User: The target is a bacterial dUTP diphosphatase: MEQPRVMRLHEAALLPTRAHEWDAGWDVHADETVVIRPGETVKVRTGIAVGVPVGQVCDVRSRSGLASRGVVVANSPGTIDAGYVGEVCVLLHNQVRELHRVNRGDRIAQLVFLPINTTPLREVNALDESERGGAGFGSTGK

The starting antibody Fv, numbered sequentially along each chain, is: VH: QVQLQQPGTELVKPGASVKLSCKASGYTFTKHDMHWVKQRPGQGLEWIGHIDPEFLVSNYNEKFKRMATLTVDKSSSTAYMQLSSLTSEDSAVYYCARESASGPNLLDYWGQGTSVTVSS VL: EIQMTQTTSSLSASLGDRVTISCRASQDIENRLNWYQQKPDGTVKLLIYYANKLQSGVPSRFSGSGSGTDYSLTISNLEQEDIATYFCQQSFMQPTTFGGGTKLEIK

Here is the predicted structure of the unmutated complex.
Amino acid sequence: MEQPRVMRLHEAALLPTRAHEWDAGWDVHADETVVIRPGETVKVRTGIAVGVPVGQVCDVRSRSGLASRGVVVANSPGTIDAGYVGEVCVLLHNQVRELHRVNRGDRIAQLVFLPINTTPLREVNALDESERGGAGFGSTGK
Amino acid sequence: QVQLQQPGTELVKPGASVKLSCKASGYTFTKHDMHWVKQRPGQGLEWIGHIDPEFLVSNYNEKFKRMATLTVDKSSSTAYMQLSSLTSEDSAVYYCARESASGPNLLDYWGQGTSVTVSS
Amino acid sequence: EIQMTQTTSSLSASLGDRVTISCRASQDIENRLNWYQQKPDGTVKLLIYYANKLQSGVPSRFSGSGSGTDYSLTISNLEQEDIATYFCQQSFMQPTTFGGGTKLEIK
């Protein structure tokens, strides 16, 4: 697969990091300090841009540590398509009643690069029955 | 060639609202956040807030959150700030300023400012 | 909120002089310190960003220095057009904040 690319938008920006070669996500860092009040969604800039190869997508996903404290990535811009060359920005939403302060340098989300199917959808009249059919969960003869 | 064009003056009655405009040209409007800054006569500069014109997300200085509302019109490349319930203490020059791609909150081009006078 | 202090509110100097304007932040702002020039007609221009980087189109007689909490703008070889008020700004944290300004007059 073609290698994703990353660019700093200015010299002080922090590149994405991962602890191990096999980690699914690349941690991205805040390029600014902001406060997220209860129930707010705030755009946090990262100071980087990514180049997503054709045939891939880049997801912007919540980090489990932040999510456990009630701070999650809102759904937009949670998807970075091939051809987008703008700054990666993270929309963070505070689900709890306490203020959350993001400091510059904090890891605020993770980027996950995935291969995708780009073939067109084909409309059909029925879906093929699988070995799992309707018997996976909640269906029983007795 | 980046330009931010603001009307020169606005005269407003106490208790009224005003909507200030900032027309951008010479760059891709949606690629740069727009900031607004207040300056009272003989005073320093106070940051009001900014808006991302692509995703329409705004952050405000808490001091101004109850009176200022930031919007944009992408089709005309124009940013707006509405100020509500004006008093004489809101008489000031209001600038729009573009955020640089070189970093957050860095304001590389400024409008000429709109002088708002609140008088009875 | 980070307070920015310019202790000198007004300054007089002669043409050709070298002038230094100081700015102090209430905490370390990691060189996210910018300088703006406001002319008497109200026109505002960015001069220096990230403590010491010269904005495009700004004369090289302007320079910036400092780190941490203490920063300076230096104008060498003053010219008549340098009559203005100079503001520092921290761009490190929102709300972004400005110093009170230093008005420069030429004798």

Reply: All structures and binding outcomes here are computed predictions, not laboratory measurements.

User: Heavy-chain Glu99 forms a salt bridge with target Arg45. Is Glu99→Arg beneficial, detrimental or neutral?

Reply: Highly detrimental, in the prediction. No reliable pose emerges, probably because reversing the charge turns attraction to target Arg45 into repulsion.

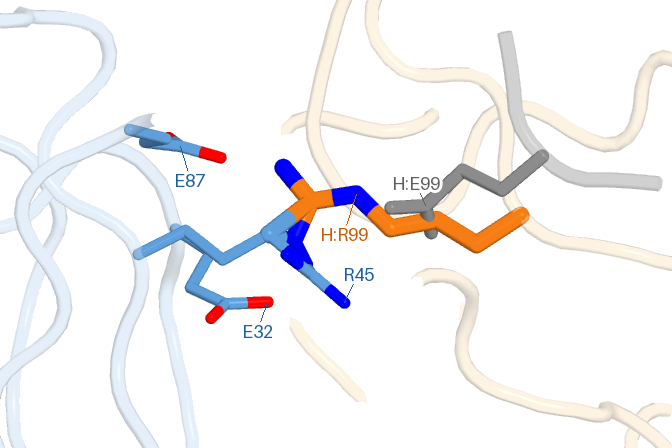
Heavy-chain Glu99→Arg, old side chain gray and new orange, with target Glu32, Arg45 and Glu87 in blue. Dashes in these pictures mark polar contacts in a single prediction; the discussion ignores those that don't recur across predictions.

User: Heavy-chain Asn105 grazes target Glu32 and Arg45, while light-chain Gln94 shares a backbone hydrogen bond with target Thr33. Suppose Asn105→Arg/Gln94→Tyr is introduced. What happens?

Reply: Predicted binding changes little, so the parent stays. The arginine bridges to target Glu32 and the tyrosine rests against target Val34. These gains may be offset as heavy-chain Glu62 and Lys65 lose salt bridges to target Arg37 and Glu40, and heavy-chain Pro104 leaves target Asp31.

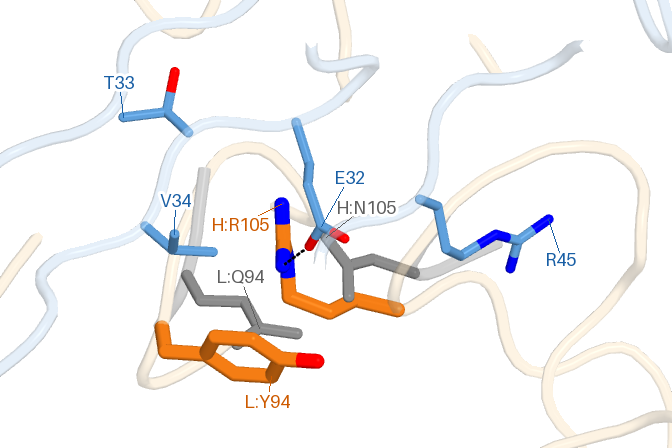
Heavy-chain Asn105→Arg/light-chain Gln94→Tyr with target Glu32, Thr33, Val34 and Arg45.

User: Heavy-chain Asp52 salt-bridges target Lys43, and heavy-chain Pro104 lies against target Asp31, Glu32 and Arg45. Would Asp52→Gly/Pro104→Asn bind less well than the parent?

Reply: Yes, far less well in the model, with no dependable pose. Losing the charge pair, proline's rigid ring, or both could be responsible.

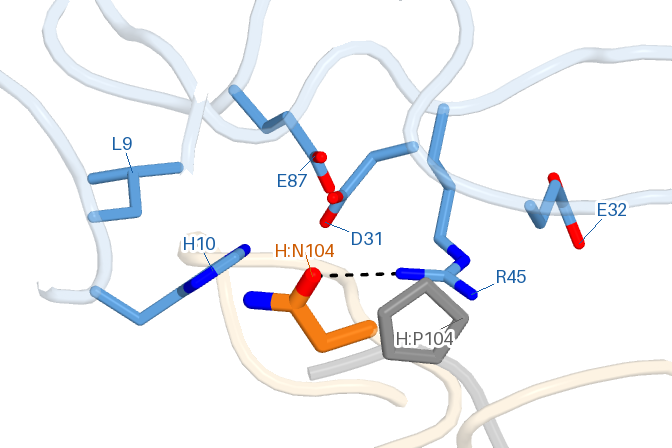
Heavy-chain Pro104→Asn with target Asp31, Glu32 and Arg45.

User: Light-chain Phe92 skims target Glu32 and Thr33. Would heavy-chain Asp52→Asn/light-chain Phe92→Ile bind more weakly or more strongly?

Reply: Much more weakly, by prediction, and its placement is uncertain. Asparagine keeps aspartate's shape but cannot salt-bridge target Lys43, which suggests the charge matters, though the other swap may contribute.

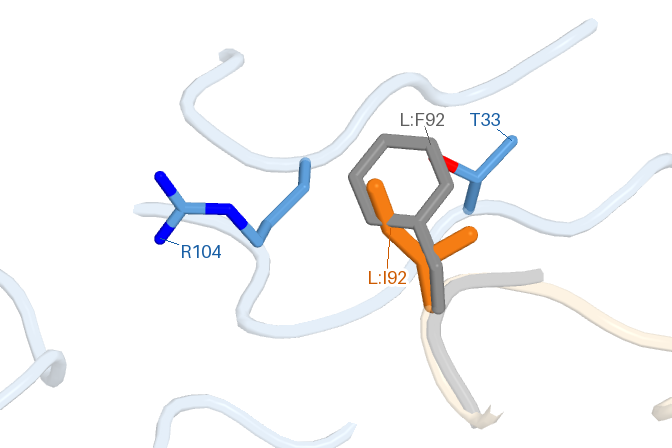
Light-chain Phe92→Ile, overlaid on the parent's pose, with target Thr33 and Arg104.

User: Neither heavy-chain Phe55 nor light-chain Ser91 touches the target consistently. After Phe55→Ile/Ser91→Gly, does the antibody bind more or less avidly?

Reply: Far more avidly, the model suggests, and this becomes the parent. The isoleucine meets target Leu91, a plausible hydrophobic match. The glycine makes no lasting contact but may let its loop settle differently. Light-chain Arg32 gains a hydrogen bond to target Asp31's backbone, and light-chain Tyr50 one to target His10. Neither swap can take sole credit.

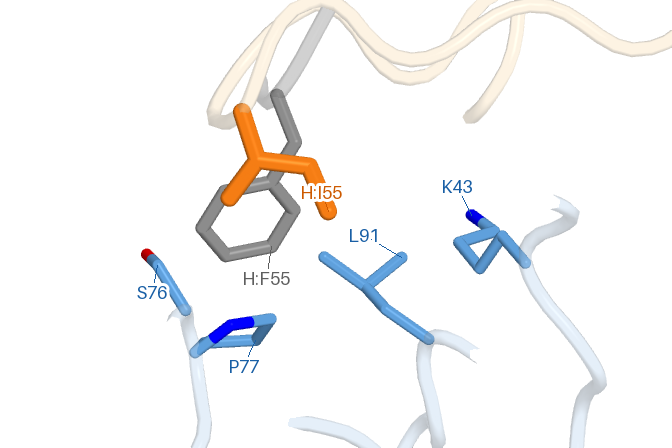
Heavy-chain Phe55→Ile with target Lys43, Ser76, Pro77 and Leu91.

User: Heavy-chain Asn105 now hydrogen-bonds to target Arg45, and light-chain Met93 leans on target Thr33. True or false: Asn105→Ile/Met93→Asn boosts affinity.

Reply: False; predicted affinity falls steeply, and no convincing complex forms. Isoleucine's side chain cannot hydrogen-bond, and asparagine lacks methionine's nonpolar reach, so either could hurt.

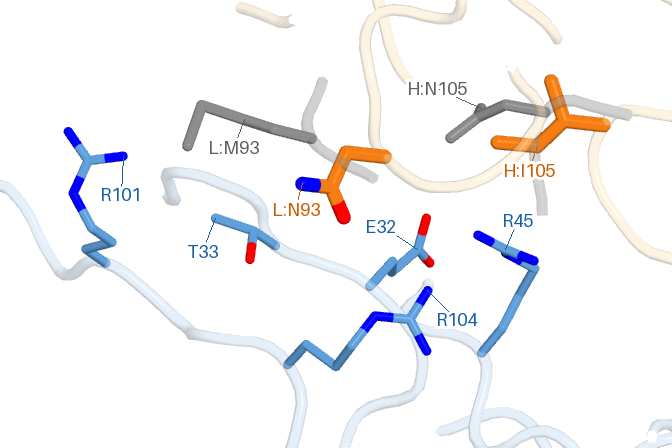
Heavy-chain Asn105→Ile/light-chain Met93→Asn with target Glu32, Thr33 and Arg45.

User: At that same contact with target Thr33, is light-chain Met93→Thr alone beneficial, detrimental or neutral?

Reply: Detrimental, as modelled. Threonine still touches target Thr33 and adds a hydrogen bond to its backbone, but that apparently cannot replace methionine's longer, flexible side chain.

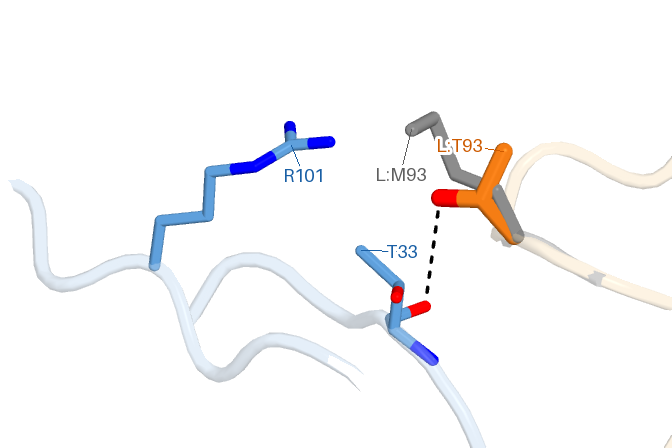
Light-chain Met93→Thr with target Thr33 and Arg101.

User: Heavy-chain Val57 sits against target Leu91, and heavy-chain Ser58 brushes target Thr41. What would Val57→Glu/Ser58→Val do to binding?

Reply: It is expected to weaken greatly, with no trustworthy pose. A charge beside hydrophobic target Leu91 is a likely cost, although this round does not separate the swaps.

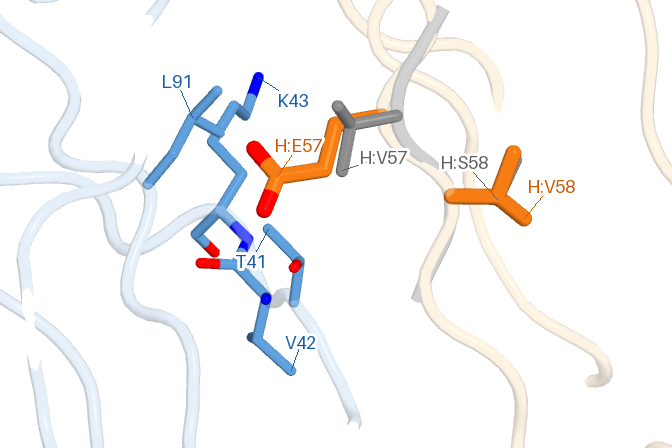
Heavy-chain Val57→Glu/Ser58→Val, overlaid on the parent's pose, with target Thr41 and Leu91.

User: Heavy-chain Asn59 hydrogen-bonds to target Lys43's backbone, and light-chain Glu30 salt-bridges target Arg104. Would Asn59→Met/Glu30→Leu bind less well than the parent?

Reply: Yes, much less well, by prediction. The pose is unresolved, plausibly because these nonpolar side chains can reproduce neither polar link.

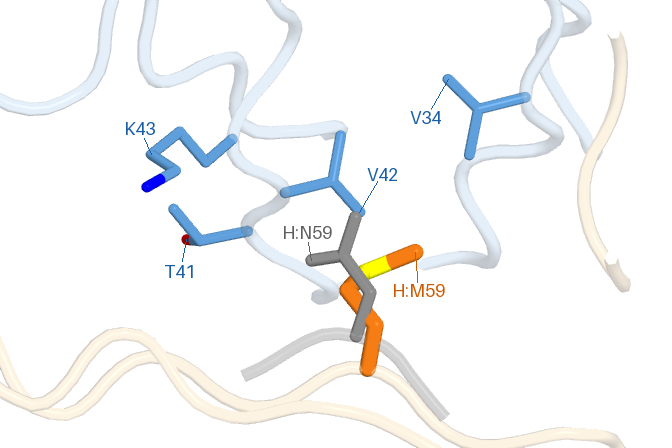
Heavy-chain Asn59→Met with target Val34, Thr41, Val42 and Lys43.

User: Heavy-chain His50 just reaches target Lys43 and Arg45, and light-chain Met93 still contacts target Thr33. Would His50→Glu/Met93→Tyr make binding weaker or stronger?

Reply: Far weaker in the model, with no settled pose. An acid near two basic residues looks attractive, but it may be costly to bury, or tyrosine may be too bulky.

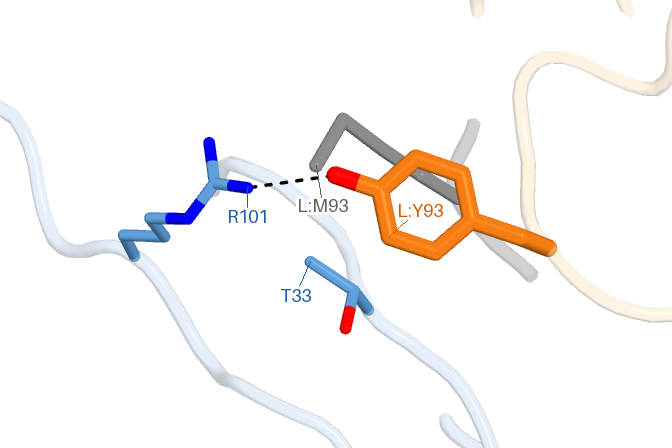
Light-chain Met93→Tyr with target Thr33 and Arg101.

User: Heavy-chain Val57 touches target Leu91, and light-chain Glu30 pairs with target Arg104. After Val57→Ile/Glu30→Gln, is binding more or less avid?

Reply: Less avid, the prediction says. Isoleucine reaches target Thr41 and Val42 as well as Leu91, but glutamine hardly meets target Arg104. Light-chain Arg32 settles against that arginine and loses its hydrogen bond to target Asp31's backbone. The lost salt bridge may outweigh the extra packing.

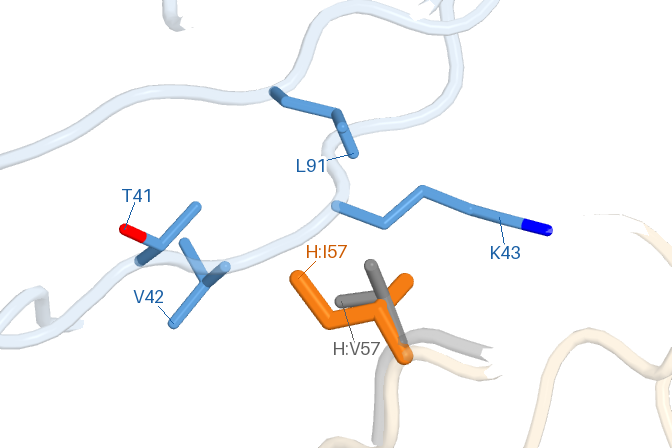
Heavy-chain Val57→Ile with target Thr41, Val42 and Leu91.

User: Heavy-chain Ile55 contacts target Leu91. Light-chain Gln94 hydrogen-bonds to target Glu32 and Thr33's backbone, and touches target Val34. True or false: Ile55→Phe/Gln94→Tyr raises affinity.

Reply: False; computed affinity drops sharply, leaving no credible pose. Restoring phenylalanine may forfeit the leucine contact, while tyrosine may disrupt the bond to target Glu32.

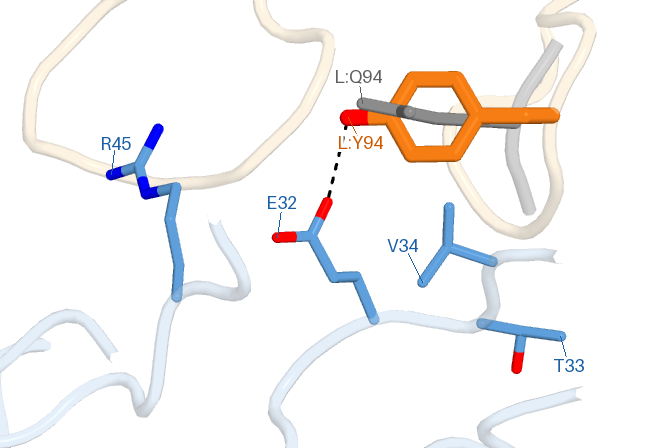
Light-chain Gln94→Tyr with target Glu32, Thr33 and Val34.

User: Heavy-chain Asp52 still pairs with target Lys43, and heavy-chain Pro104 nestles among target Asp31, Glu32 and Arg45. Is Asp52→Gly/Pro104→Ala beneficial, detrimental or neutral?

Reply: Strongly detrimental, by prediction, with no clear placement. Every variant lacking this aspartate fares badly, which points to its salt bridge, though each carries a second swap.

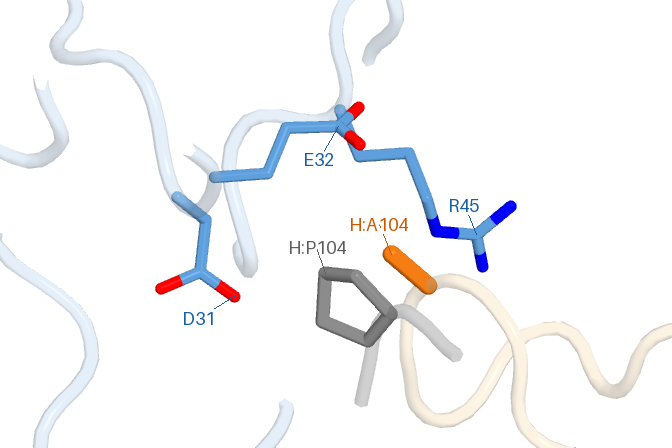
Heavy-chain Pro104→Ala with target Asp31, Glu32 and Arg45.

User: Light-chain Phe92 now lies against target Arg104 and bonds backbone to backbone with target Thr33, which light-chain Met93 also touches. Suppose Phe92→Tyr/Met93→Asp is introduced. What happens?

Reply: Modelled binding weakens greatly. Tyrosine keeps the arginine contact but loses the backbone bond, while aspartate touches and hydrogen-bonds to target Thr33. Heavy-chain His50, heavy-chain Asn59 and light-chain Arg32 gain contacts with target Arg45, Val42 and His10, respectively. Losing the backbone bond or partly burying a charge may cost more than these return.

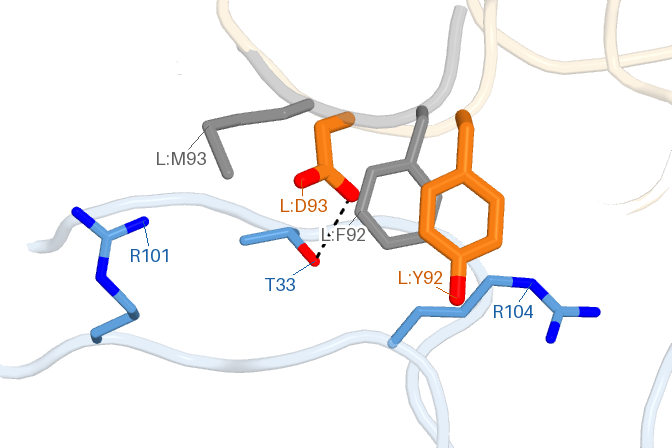
Light-chain Phe92→Tyr/Met93→Asp with target Thr33, Arg101 and Arg104.

User: Light-chain Gln94 engages target Glu32, Thr33 and Val34. Would Gln94→Val bind less well than the parent?

Reply: Yes, less well, as predicted. Valine keeps the backbone bond to target Thr33 and the Val34 contact, and heavy-chain Asn59 gains packing against target Val42. The missing hydrogen bond to target Glu32 is the likely cost.

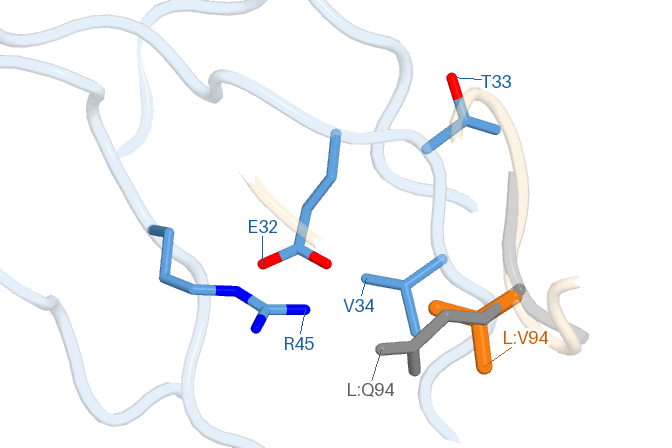
Light-chain Gln94→Val with target Glu32, Thr33 and Val34.

User: Light-chain Phe92 contacts target Arg104 and Thr33's backbone. Would Phe92→Leu make binding weaker or stronger?

Reply: Stronger in the model, and this becomes the parent. Leucine keeps both interactions, so the contacts alone do not explain the gain.

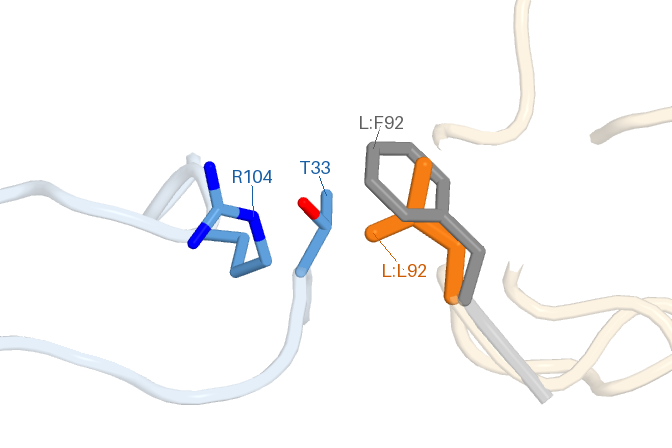
Light-chain Phe92→Leu with target Thr33 and Arg104.

User: Heavy-chain Ser102 grazes target Leu9 and His10, and heavy-chain Gly103's backbone hydrogen-bonds to target Arg45. After Ser102→Thr/Gly103→Phe, is binding more or less avid?

Reply: More avid, by prediction, and both swaps are kept. Both backbones now bond to target Arg45, and the phenylalanine rests on target His10. Light-chain Tyr50 trades that histidine for target Glu11 and Ala12. The added bond and aromatic packing may each help.

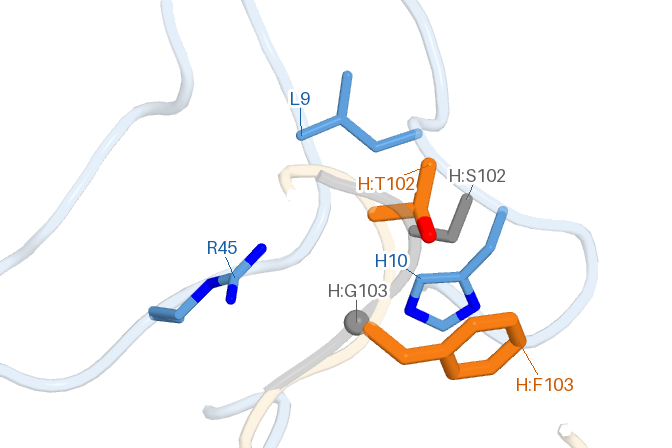
Heavy-chain Ser102→Thr/Gly103→Phe with target Leu9, His10 and Arg45.

User: Which design is best overall?

Reply: The one combining heavy-chain Phe55→Ile/Ser102→Thr/Gly103→Phe with light-chain Ser91→Gly/Phe92→Leu. It has a confidently modelled interface and is predicted to bind far better than the starting antibody. Its sequence is: VH: QVQLQQPGTELVKPGASVKLSCKASGYTFTKHDMHWVKQRPGQGLEWIGHIDPEILVSNYNEKFKRMATLTVDKSSSTAYMQLSSLTSEDSAVYYCARESATFPNLLDYWGQGTSVTVSS VL: EIQMTQTTSSLSASLGDRVTISCRASQDIENRLNWYQQKPDGTVKLLIYYANKLQSGVPSRFSGSGSGTDYSLTISNLEQEDIATYFCQQGLMQPTTFGGGTKLEIK

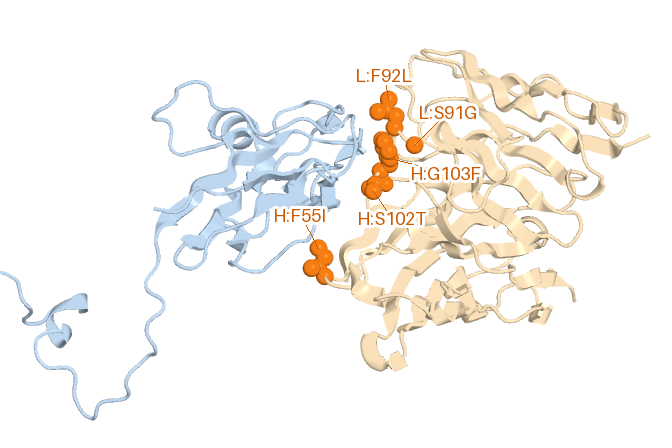
The final complex, target pale blue and binder pale orange, with changed side chains as orange spheres.

User: What does this target want from a binder?

Reply: The predictions favor complementary charges. Acidic heavy-chain Asp33 and Asp52 face target Lys43, heavy-chain Glu99 faces target Arg45, and light-chain Glu30 faces target Arg104. Basic light-chain Arg32 and Lys53 meet target Asp31 and Glu11, while heavy-chain framework residues Glu62 and Lys65 pair with target Arg37 and Glu40.

They also favor backbone hydrogen bonds, from heavy-chain residues 100–103 to target Arg45 and from light-chain Leu92 and Gln94 to target Thr33, with glutamine preferred over valine at the latter position. Nonpolar side chains complete the fit: heavy-chain Ile55 on target Leu91, heavy-chain Phe103 on target His10, heavy-chain Pro104 among target Asp31, Glu32 and Arg45, and light-chain Leu92 and Met93 on target Arg104 and Thr33.

They argue against reversing heavy-chain Glu99's charge or replacing light-chain Met93 with a short polar residue. Paired swaps also caution against neutralizing interface acids, making heavy-chain Asn59 or Asn105 nonpolar, or placing a charge beside target Leu91. Extra contacts alone do not ensure better predicted binding.